# Reading a galectin surface through a nanobody loop

An aspartate sits on a strand of the galectin from northern pike, Esox lucius, the only acidic residue in a site rich in leucine, isoleucine, valine and methionine. This galectin is our target, and the binder is a nanobody (VHH) of 118 residues.

Target sequence: MTITVKGMVKPNAKKFALNLSKGNDIALHVNPRFDEMGKKTIVCNSMIGGRWGKEERHNTYFPFIQGNPFEMKIMCTDMEFKVAVNNIQFIDFKNRIHDLASIKMLDVHCDITLTSVDIISI

Starting nanobody sequence: QVQLVQSGGGLVQAGGSLRLSCAASVRVSSLEAAGWYRQAPGKQRELVADIFKDGSTEYADSGKGRFTISRDNAKNTVYLQMNRLKPEDTAVYYCHAIKRLLILFRAWGQGTQVTVSS

Co-folded model of the target and the binder:
Amino acid sequence: MTITVKGMVKPNAKKFALNLSKGNDIALHVNPRFDEMGKKTIVCNSMIGGRWGKEERHNTYFPFIQGNPFEMKIMCTDMEFKVAVNNIQFIDFKNRIHDLASIKMLDVHCDITLTSVDIISI
Amino acid sequence: QVQLVQSGGGLVQAGGSLRLSCAASVRVSSLEAAGWYRQAPGKQRELVADIFKDGSTEYADSGKGRFTISRDNAKNTVYLQMNRLKPEDTAVYYCHAIKRLLILFRAWGQGTQVTVSS
Repeated sequence: MTITVKGMVKPNAKKFALNLSKGNDIALHVNPRFDEMGKKTIVCNSMIGGRWGKEERHNTYFPFIQGNPFEMKIMCTDMEFKVAVNNIQFIDFKNRIHDLASIKMLDVHCDITLTSVDIISI
Repeated sequence: QVQLVQSGGGLVQAGGSLRLSCAASVRVSSLEAAGWYRQAPGKQRELVADIFKDGSTEYADSGKGRFTISRDNAKNTVYLQMNRLKPEDTAVYYCHAIKRLLILFRAWGQGTQVTVSS
């Protein structure tokens, strides 16, 4: 399964989030933060049984620019998620649920404006 | 893409009424669900009401009997009529819509403040 999200980061964006969910469980939470104590950080995690897992933080590459468009691709398997922005893959996140077919919801919210969402099976 | 534009919030006295509107960029009749969540300061976003593709509705207990969700397919708009408002109803109200792609996709409106004074 490949998800392509095209959108625009708001000029005063503080954060946004993308979730892939199985009911109340979150298999992939991708959370770009534009100012966390003066730093731009992407936080990735999962939520299982109402509990957040171990955070994986990406501090060295932040491809989202306030006021600018972006293209994000997520390649999803039973084992992992691979995230690319503007054709540069920089995140590998383990699928802690281990069952891609059970993931039924995509949610994208906060400080972006979406222009397209496309979801295809490989 | 699903874009949602909200209107109709504001300040109202306890016992009063408000009607919230959520205009969609797609046919609301094609959505799997649309509805309203709310978030008070320091609290998690909670369901208020949903309307489903088949026209069935679901309400949270906090607004049951006071709130009515409806849709107008000609205007591509979902409405939340809120009657007998209480100070506890004070929150930012978010509309949402669920579109079926390969999996479900949820979009959110920008939020509107509802403030109920005593």

Every structure and binding effect described here is inferred by computation, and none has been observed experimentally. Residues are numbered sequentially along each chain, without an antibody numbering scheme.

In the starting model, the nanobody meets the target mainly through its third complementarity-determining loop, CDR3. A script chooses the substitutions, and each design is made from and compared with the best so far, called the incumbent.

## The hydrophobic face of CDR3

The first design carries p.Phe105Met, and predicted affinity falls steeply. The binder's original Phe105 rests against target Leu106, Val108, Leu114 and Val117, a nonpolar patch formed by strand residues. With methionine, the complex cannot be modelled reliably. Methionine is also hydrophobic, so its slender, flexible shape may be the difficulty.

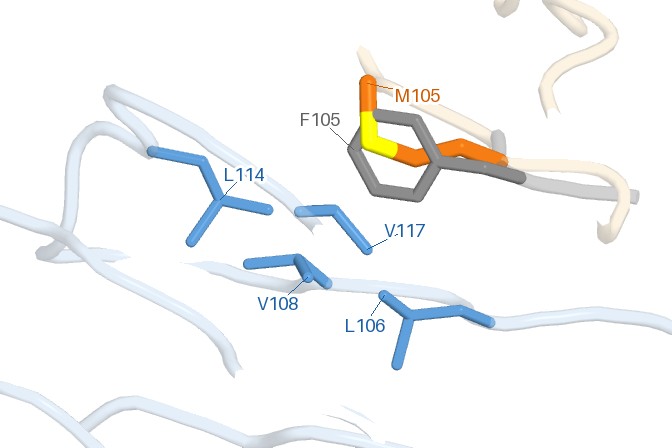
Binder substitution p.Phe105Met, with the old side chain in gray, the new one in orange, and target Leu106, Val108, Leu114 and Val117 in blue. In every panel, a dashed line is a polar contact in that particular model; some don't hold up in repeat predictions, and the text doesn't count them.

With p.Leu102Gly, the modelled interface deteriorates badly. Binder Leu102 lies against target Met1, Ile119, Ile120 and Ser121, where the ends of the galectin chain come together, and the glycine design has no dependable placement. Glycine removes the side chain and frees the backbone, so both lost burial and a looser loop could contribute.

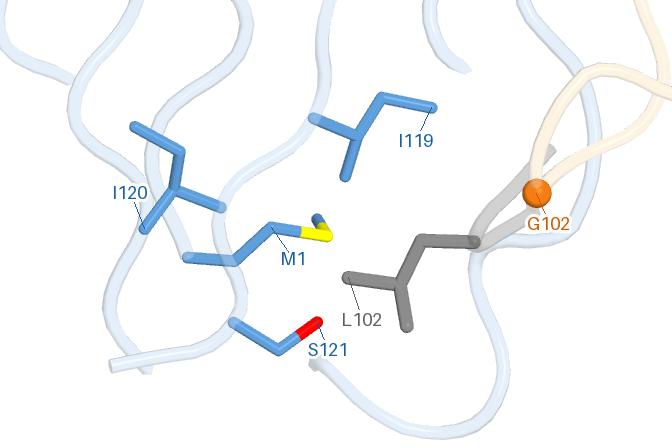
Binder substitution p.Leu102Gly beside target Met1, Ile119, Ile120 and Ser121.

Next comes p.Phe105Leu, for which predicted affinity rises. Leucine keeps the contacts with target Leu106, Leu114 and Val117 while giving up Val108. Elsewhere, binder Arg106 gains a main-chain hydrogen bond with target Val108, and the binder's framework Gln3 now touches target Thr113 and hydrogen-bonds to the backbone of Leu114. The smaller side chain plausibly lets the nanobody settle closer. This design becomes the incumbent.

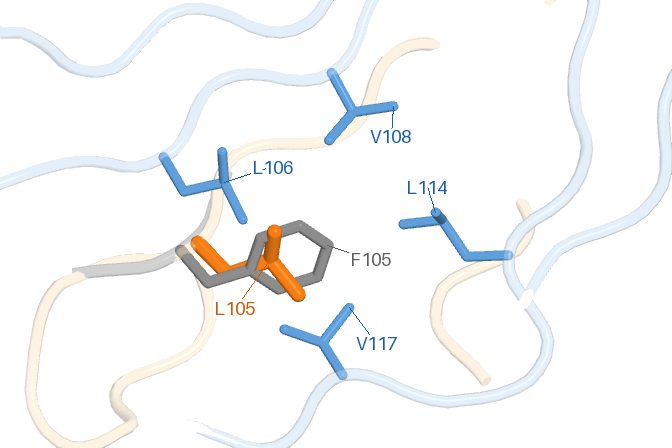
Binder substitution p.Phe105Leu among target Leu106, Val108, Leu114 and Val117.

Under p.Leu105His, predicted affinity falls a long way. Where leucine meets target Leu106, Leu114 and Val117, histidine yields no trustworthy arrangement of the proteins. Its ring has polar nitrogens, and these hydrocarbon side chains offer them no hydrogen-bonding partner, which probably makes burial costly.

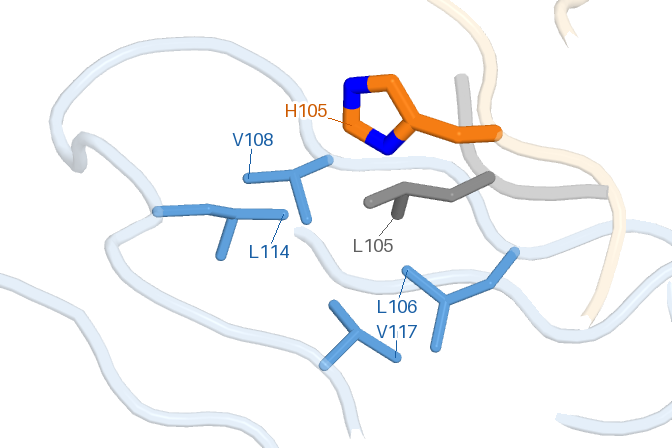
Binder substitution p.Leu105His with target Leu106, Val108, Leu114 and Val117.

The substitution p.Ala107Val improves the modelled interface. Binder Ala107, near the end of CDR3, only grazes target Val108 and Leu114, and valine does likewise, so the contacts do not explain the gain. One possibility is that valine, branched at its beta carbon, steadies an extended backbone. The incumbent now carries both Leu105 and Val107.

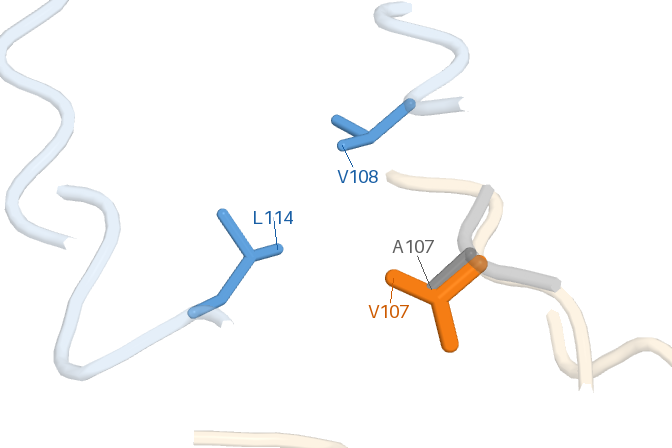
Binder substitution p.Ala107Val near target Val108 and Leu114.

For p.Leu105Tyr, the result is a large fall in predicted affinity. Tyrosine touches target Leu106, Leu114 and Val117 just as leucine does, so the identity of the partners cannot account for it. The likely burden is a bulky ring together with a hydroxyl brought into nonpolar surroundings.

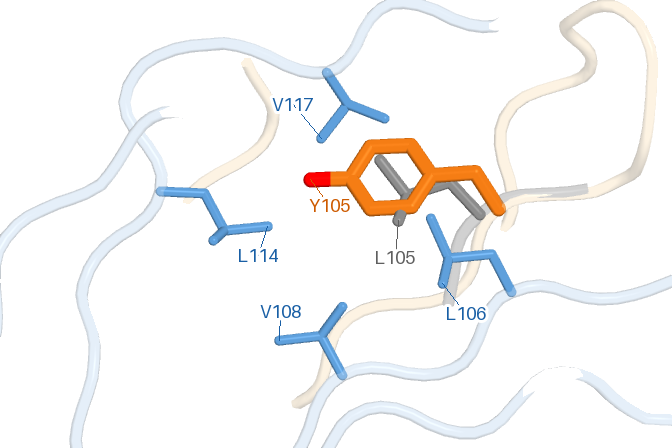
Binder substitution p.Leu105Tyr among target Leu106, Val108, Leu114 and Val117.

The design with p.Leu105Pro shows a severe deterioration of the modelled interface. Leucine's fit against target Leu106, Leu114 and Val117 gives way to an uncertain binding geometry. The flanking binder residues, Leu104 and Arg106, hydrogen-bond to the target's backbone much as an added beta strand would, and proline's constrained ring may distort this pairing.

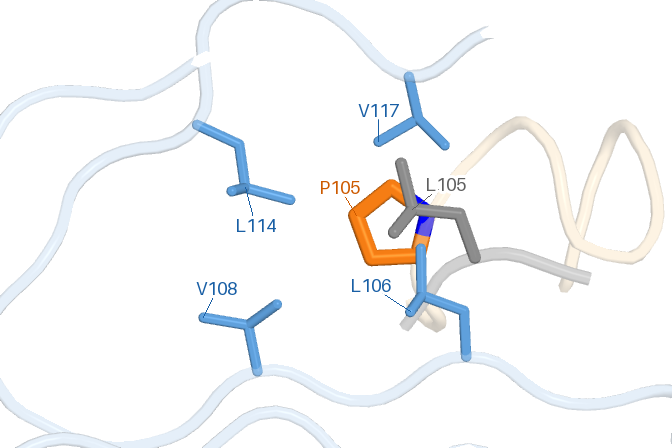
Binder substitution p.Leu105Pro beside target Leu106, Val108, Leu114 and Val117.

## The loop between target Lys104 and Ile119

With p.Ile103Leu, predicted affinity is essentially unchanged. In the incumbent, binder Ile103 contacts target Lys104, Met105, Leu106 and Ile119. Leucine keeps Lys104 and Ile119 and exchanges the others for target Met1. An aliphatic side chain of the same size seems to serve about equally well, and the incumbent retains isoleucine.

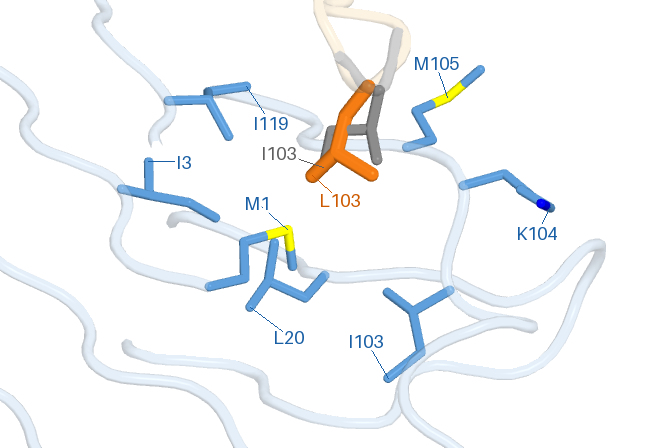
Binder substitution p.Ile103Leu with target Met1, Ile3, Leu20, Ile103, Lys104, Met105 and Ile119.

At the neighboring position, p.Leu104Pro makes predicted affinity fall. Binder Leu104 leans on target Met105 and forms main-chain hydrogen bonds with target Lys104 and Leu106. Proline preserves the Met105 contact and the Leu106 bond but loses the bond to Lys104, as one would expect of a residue with no amide hydrogen to donate. Binder Ile103 also loses touch with target Lys104, suggesting that the pairing frays locally.

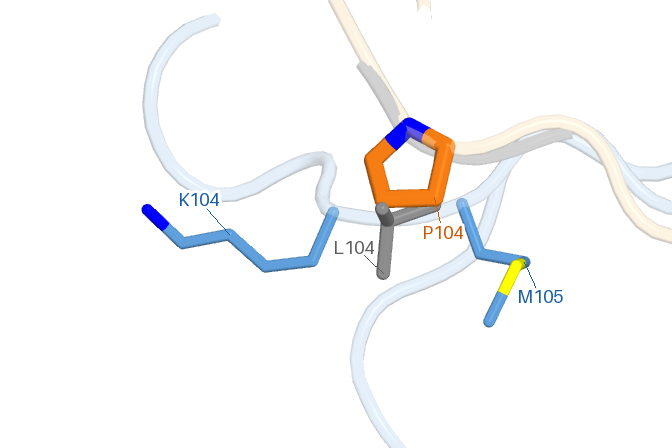
Binder substitution p.Leu104Pro next to target Lys104 and Met105.

The modelled interface deteriorates under p.Leu101Tyr. Both leucine and tyrosine lie against target Val117 and Ile119, so the contacts leave the cause open. A flat ring with a polar tip may simply match these branched aliphatic side chains less well.

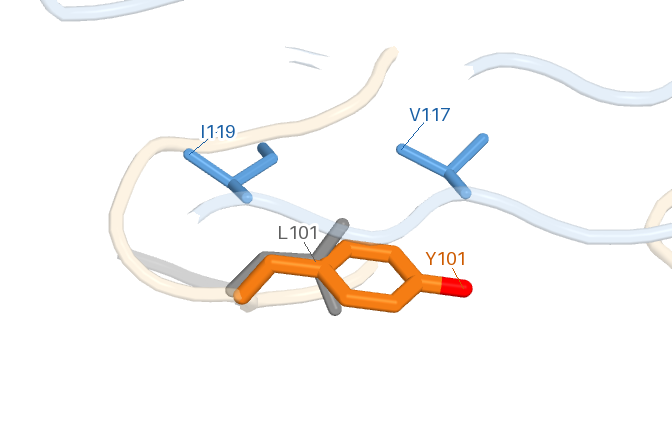
Binder substitution p.Leu101Tyr beside target Val117 and Ile119.

When the design carries p.Ile103Tyr, predicted affinity falls sharply. Tyrosine keeps target Lys104 and Ile119, gains Met1, and loses Met105 and Leu106. Leucine makes the same exchange at no evident cost, so that alone is an unlikely cause. Here, however, binder Leu101 also parts from target Ile119, which suggests that the large ring displaces a neighboring part of the loop.

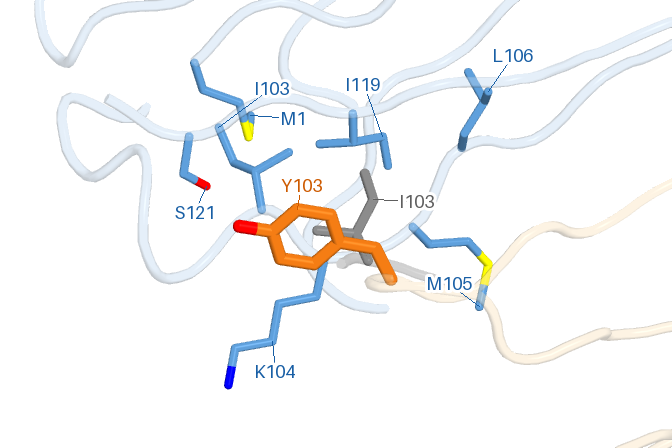
Binder substitution p.Ile103Tyr with target Met1, Ile103, Lys104, Met105, Leu106, Ile119 and Ser121.

The substitution p.Leu101Val causes the modelled interface to deteriorate greatly. Leucine sits against target Val117 and Ile119, whereas valine, shorter by one carbon, hardly reaches them. Taken with the tyrosine design, this suggests that binder position 101 needs length first and an aliphatic shape second.

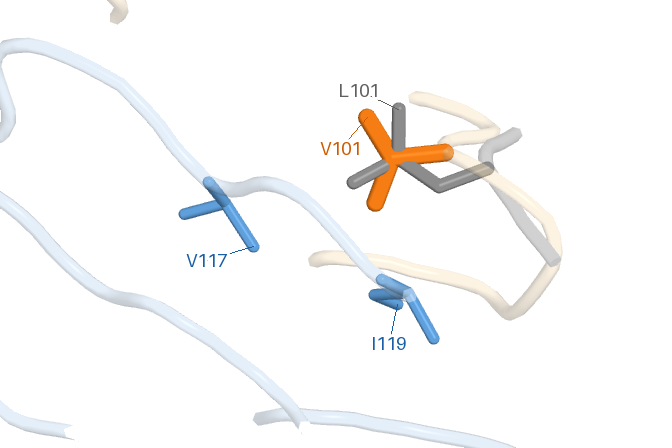
Binder substitution p.Leu101Val near target Val117 and Ile119.

## Along the target strand that carries Asp107

With p.Leu105Ala, predicted affinity falls far below the incumbent's. Leucine spans target Leu106, Leu114 and Val117, while the alanine design cannot be placed with any assurance. A methyl group is presumably too small to cover the patch. Shrinking phenylalanine to leucine helps in the model, but the trend does not extend this far.

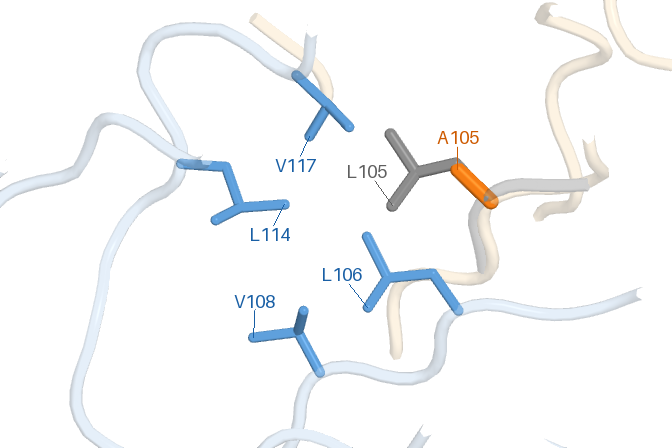
Binder substitution p.Leu105Ala among target Leu106, Val108, Leu114 and Val117.

Introducing p.Arg106Gly brings a major deterioration of the modelled interface. Binder Arg106 forms a salt bridge with target Asp107, lies along target Met105 and Asp107, and shares backbone hydrogen bonds with target Leu106 and Val108. No reliable complex emerges with glycine. Charge, side-chain surface and backbone restraint all go at once, so this design cannot tell us which matters most.

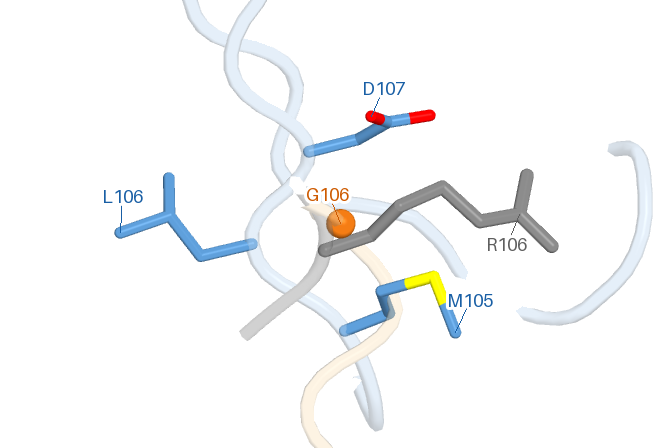
Binder substitution p.Arg106Gly, overlaid on the earlier design's pose, with target Met105, Leu106 and Asp107.

The substitution p.Leu105His now appears in a binder that carries Val107, and predicted affinity again falls heavily. Leucine's contacts with target Leu106, Leu114 and Val117 are once more replaced by an uncertain placement. The nearby valine evidently does not offset the apparent mismatch between a polar ring and this patch.

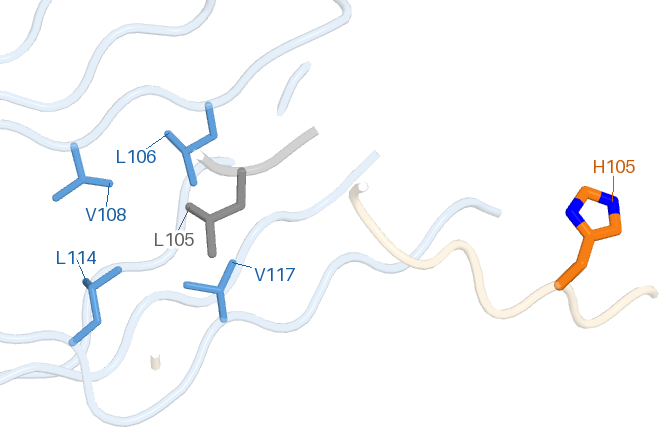
Binder substitution p.Leu105His, overlaid on the earlier design's pose, with target Leu106, Val108, Leu114 and Val117.

Predicted affinity holds about level with p.Leu104Phe. Like leucine, phenylalanine rests on target Met105 and maintains the main-chain bonds to target Lys104 and Leu106. Methionine's pliable side chain commonly accommodates aliphatic and aromatic partners, which may explain the tolerance. The incumbent keeps Leu104.

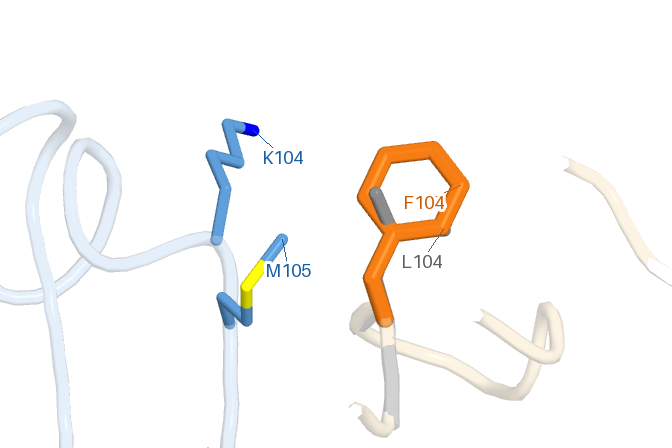
Binder substitution p.Leu104Phe next to target Lys104 and Met105.

With p.Leu104Trp, the modelled interface deteriorates severely. Tryptophan retains the backbone bonds to target Lys104 and Leu106 and the contact with Met105, and it also presses against Lys104. These contacts do not explain the loss. The larger ring system may be awkward to accommodate, and touching more of the target is no guarantee of higher predicted affinity.

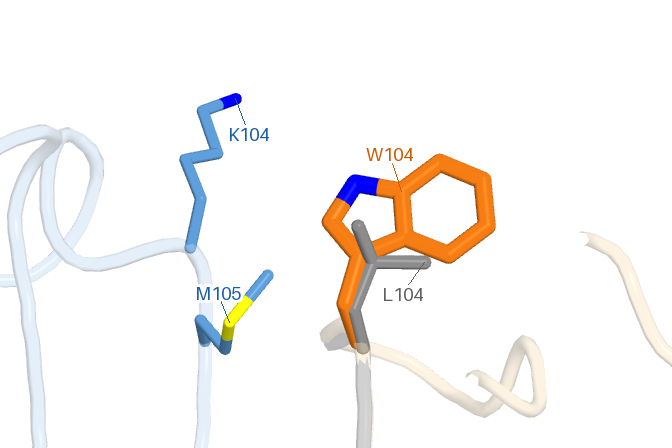
Binder substitution p.Leu104Trp beside target Lys104 and Met105.

For p.Val107Phe, predicted affinity falls steeply. Valine lightly brushes target Val108 and Leu114, while phenylalanine, despite its size, brushes only Val108. So faint a change in contact says little about the cause. The ring may lack room to face the target, or may support the loop less well than a compact side chain does.

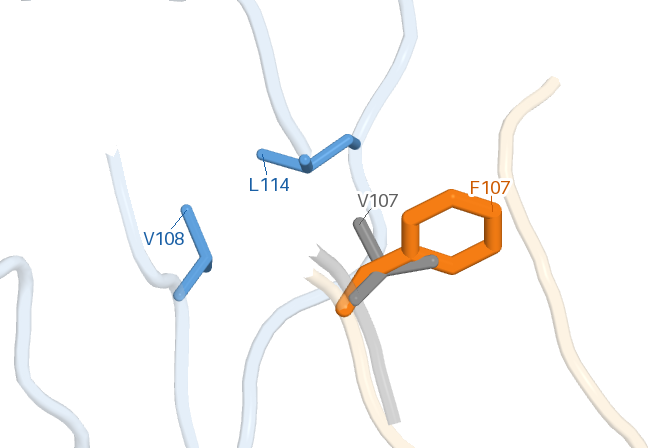
Binder substitution p.Val107Phe near target Val108 and Leu114.

Under p.Leu104Thr, the modelled interface deteriorates by a wide margin. Threonine keeps leucine's backbone bonds to target Lys104 and Leu106 and still touches Met105, but binder Ile103 loses its own contact with that methionine. A short, polar side chain may cover target Met105 poorly and shift its neighbor. Intact backbone pairing is apparently not enough.

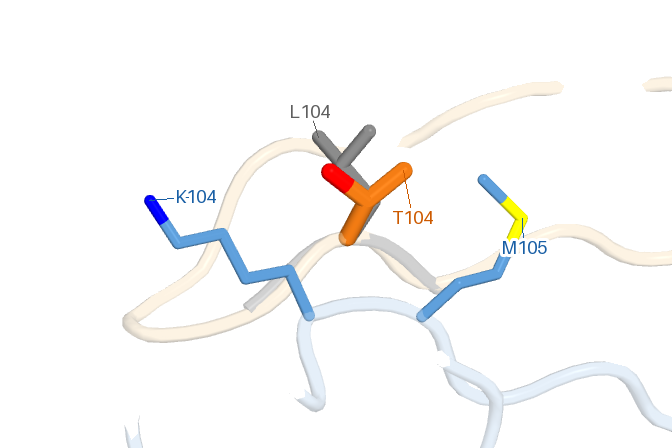
Binder substitution p.Leu104Thr with target Lys104 and Met105.

## The interface as a whole

The best design overall carries p.Phe105Leu and p.Ala107Val. Its predicted affinity is far above that of the starting nanobody, and its interface is modelled with confidence.

Final nanobody sequence: QVQLVQSGGGLVQAGGSLRLSCAASVRVSSLEAAGWYRQAPGKQRELVADIFKDGSTEYADSGKGRFTISRDNAKNTVYLQMNRLKPEDTAVYYCHAIKRLLILLRVWGQGTQVTVSS

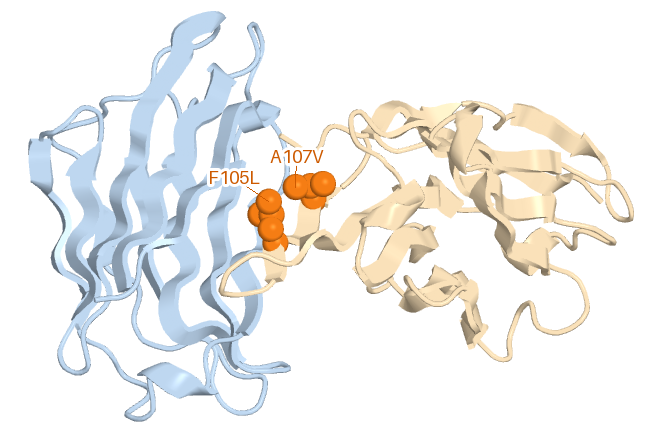
The final complex, with the target in pale blue, the binder in pale orange, and the side chains from p.Phe105Leu and p.Ala107Val as orange spheres.

The predictions favor a binder whose CDR3 runs alongside the target strand from Lys104 to Val108, with binder positions 101 to 106 carrying most of the interface. Binder Leu104 and Arg106 supply the backbone pairing, and the arginine also answers the charge of target Asp107. In the binder's framework, Trp108 hydrogen-bonds to target Asp107 and His109, and Gln1 touches target Thr115, although no substitution tests their importance.

Around that pairing, the models prefer nonpolar side chains of particular sizes. Leucine is the best residue tried at binder position 105, facing target Leu106, Leu114 and Val117. It is also favored at binder position 101, reaching target Val117 and Ile119, and over glycine at binder position 102, beside the target's C-terminal stretch. The binder can use isoleucine or leucine at 103 and leucine or phenylalanine at 104, while valine is preferred at 107 despite making little contact.

The predictions argue against glycine at binder positions 102 and 106, proline at 104 and 105, and short replacements such as valine at 101, threonine at 104 and alanine at 105. They also disfavor tyrosine at 101, 103 and 105, tryptophan at 104, phenylalanine at 107, and histidine or methionine at 105. On this galectin surface, hydrophobicity is predicted to help only when the side chain's length and shape also fit.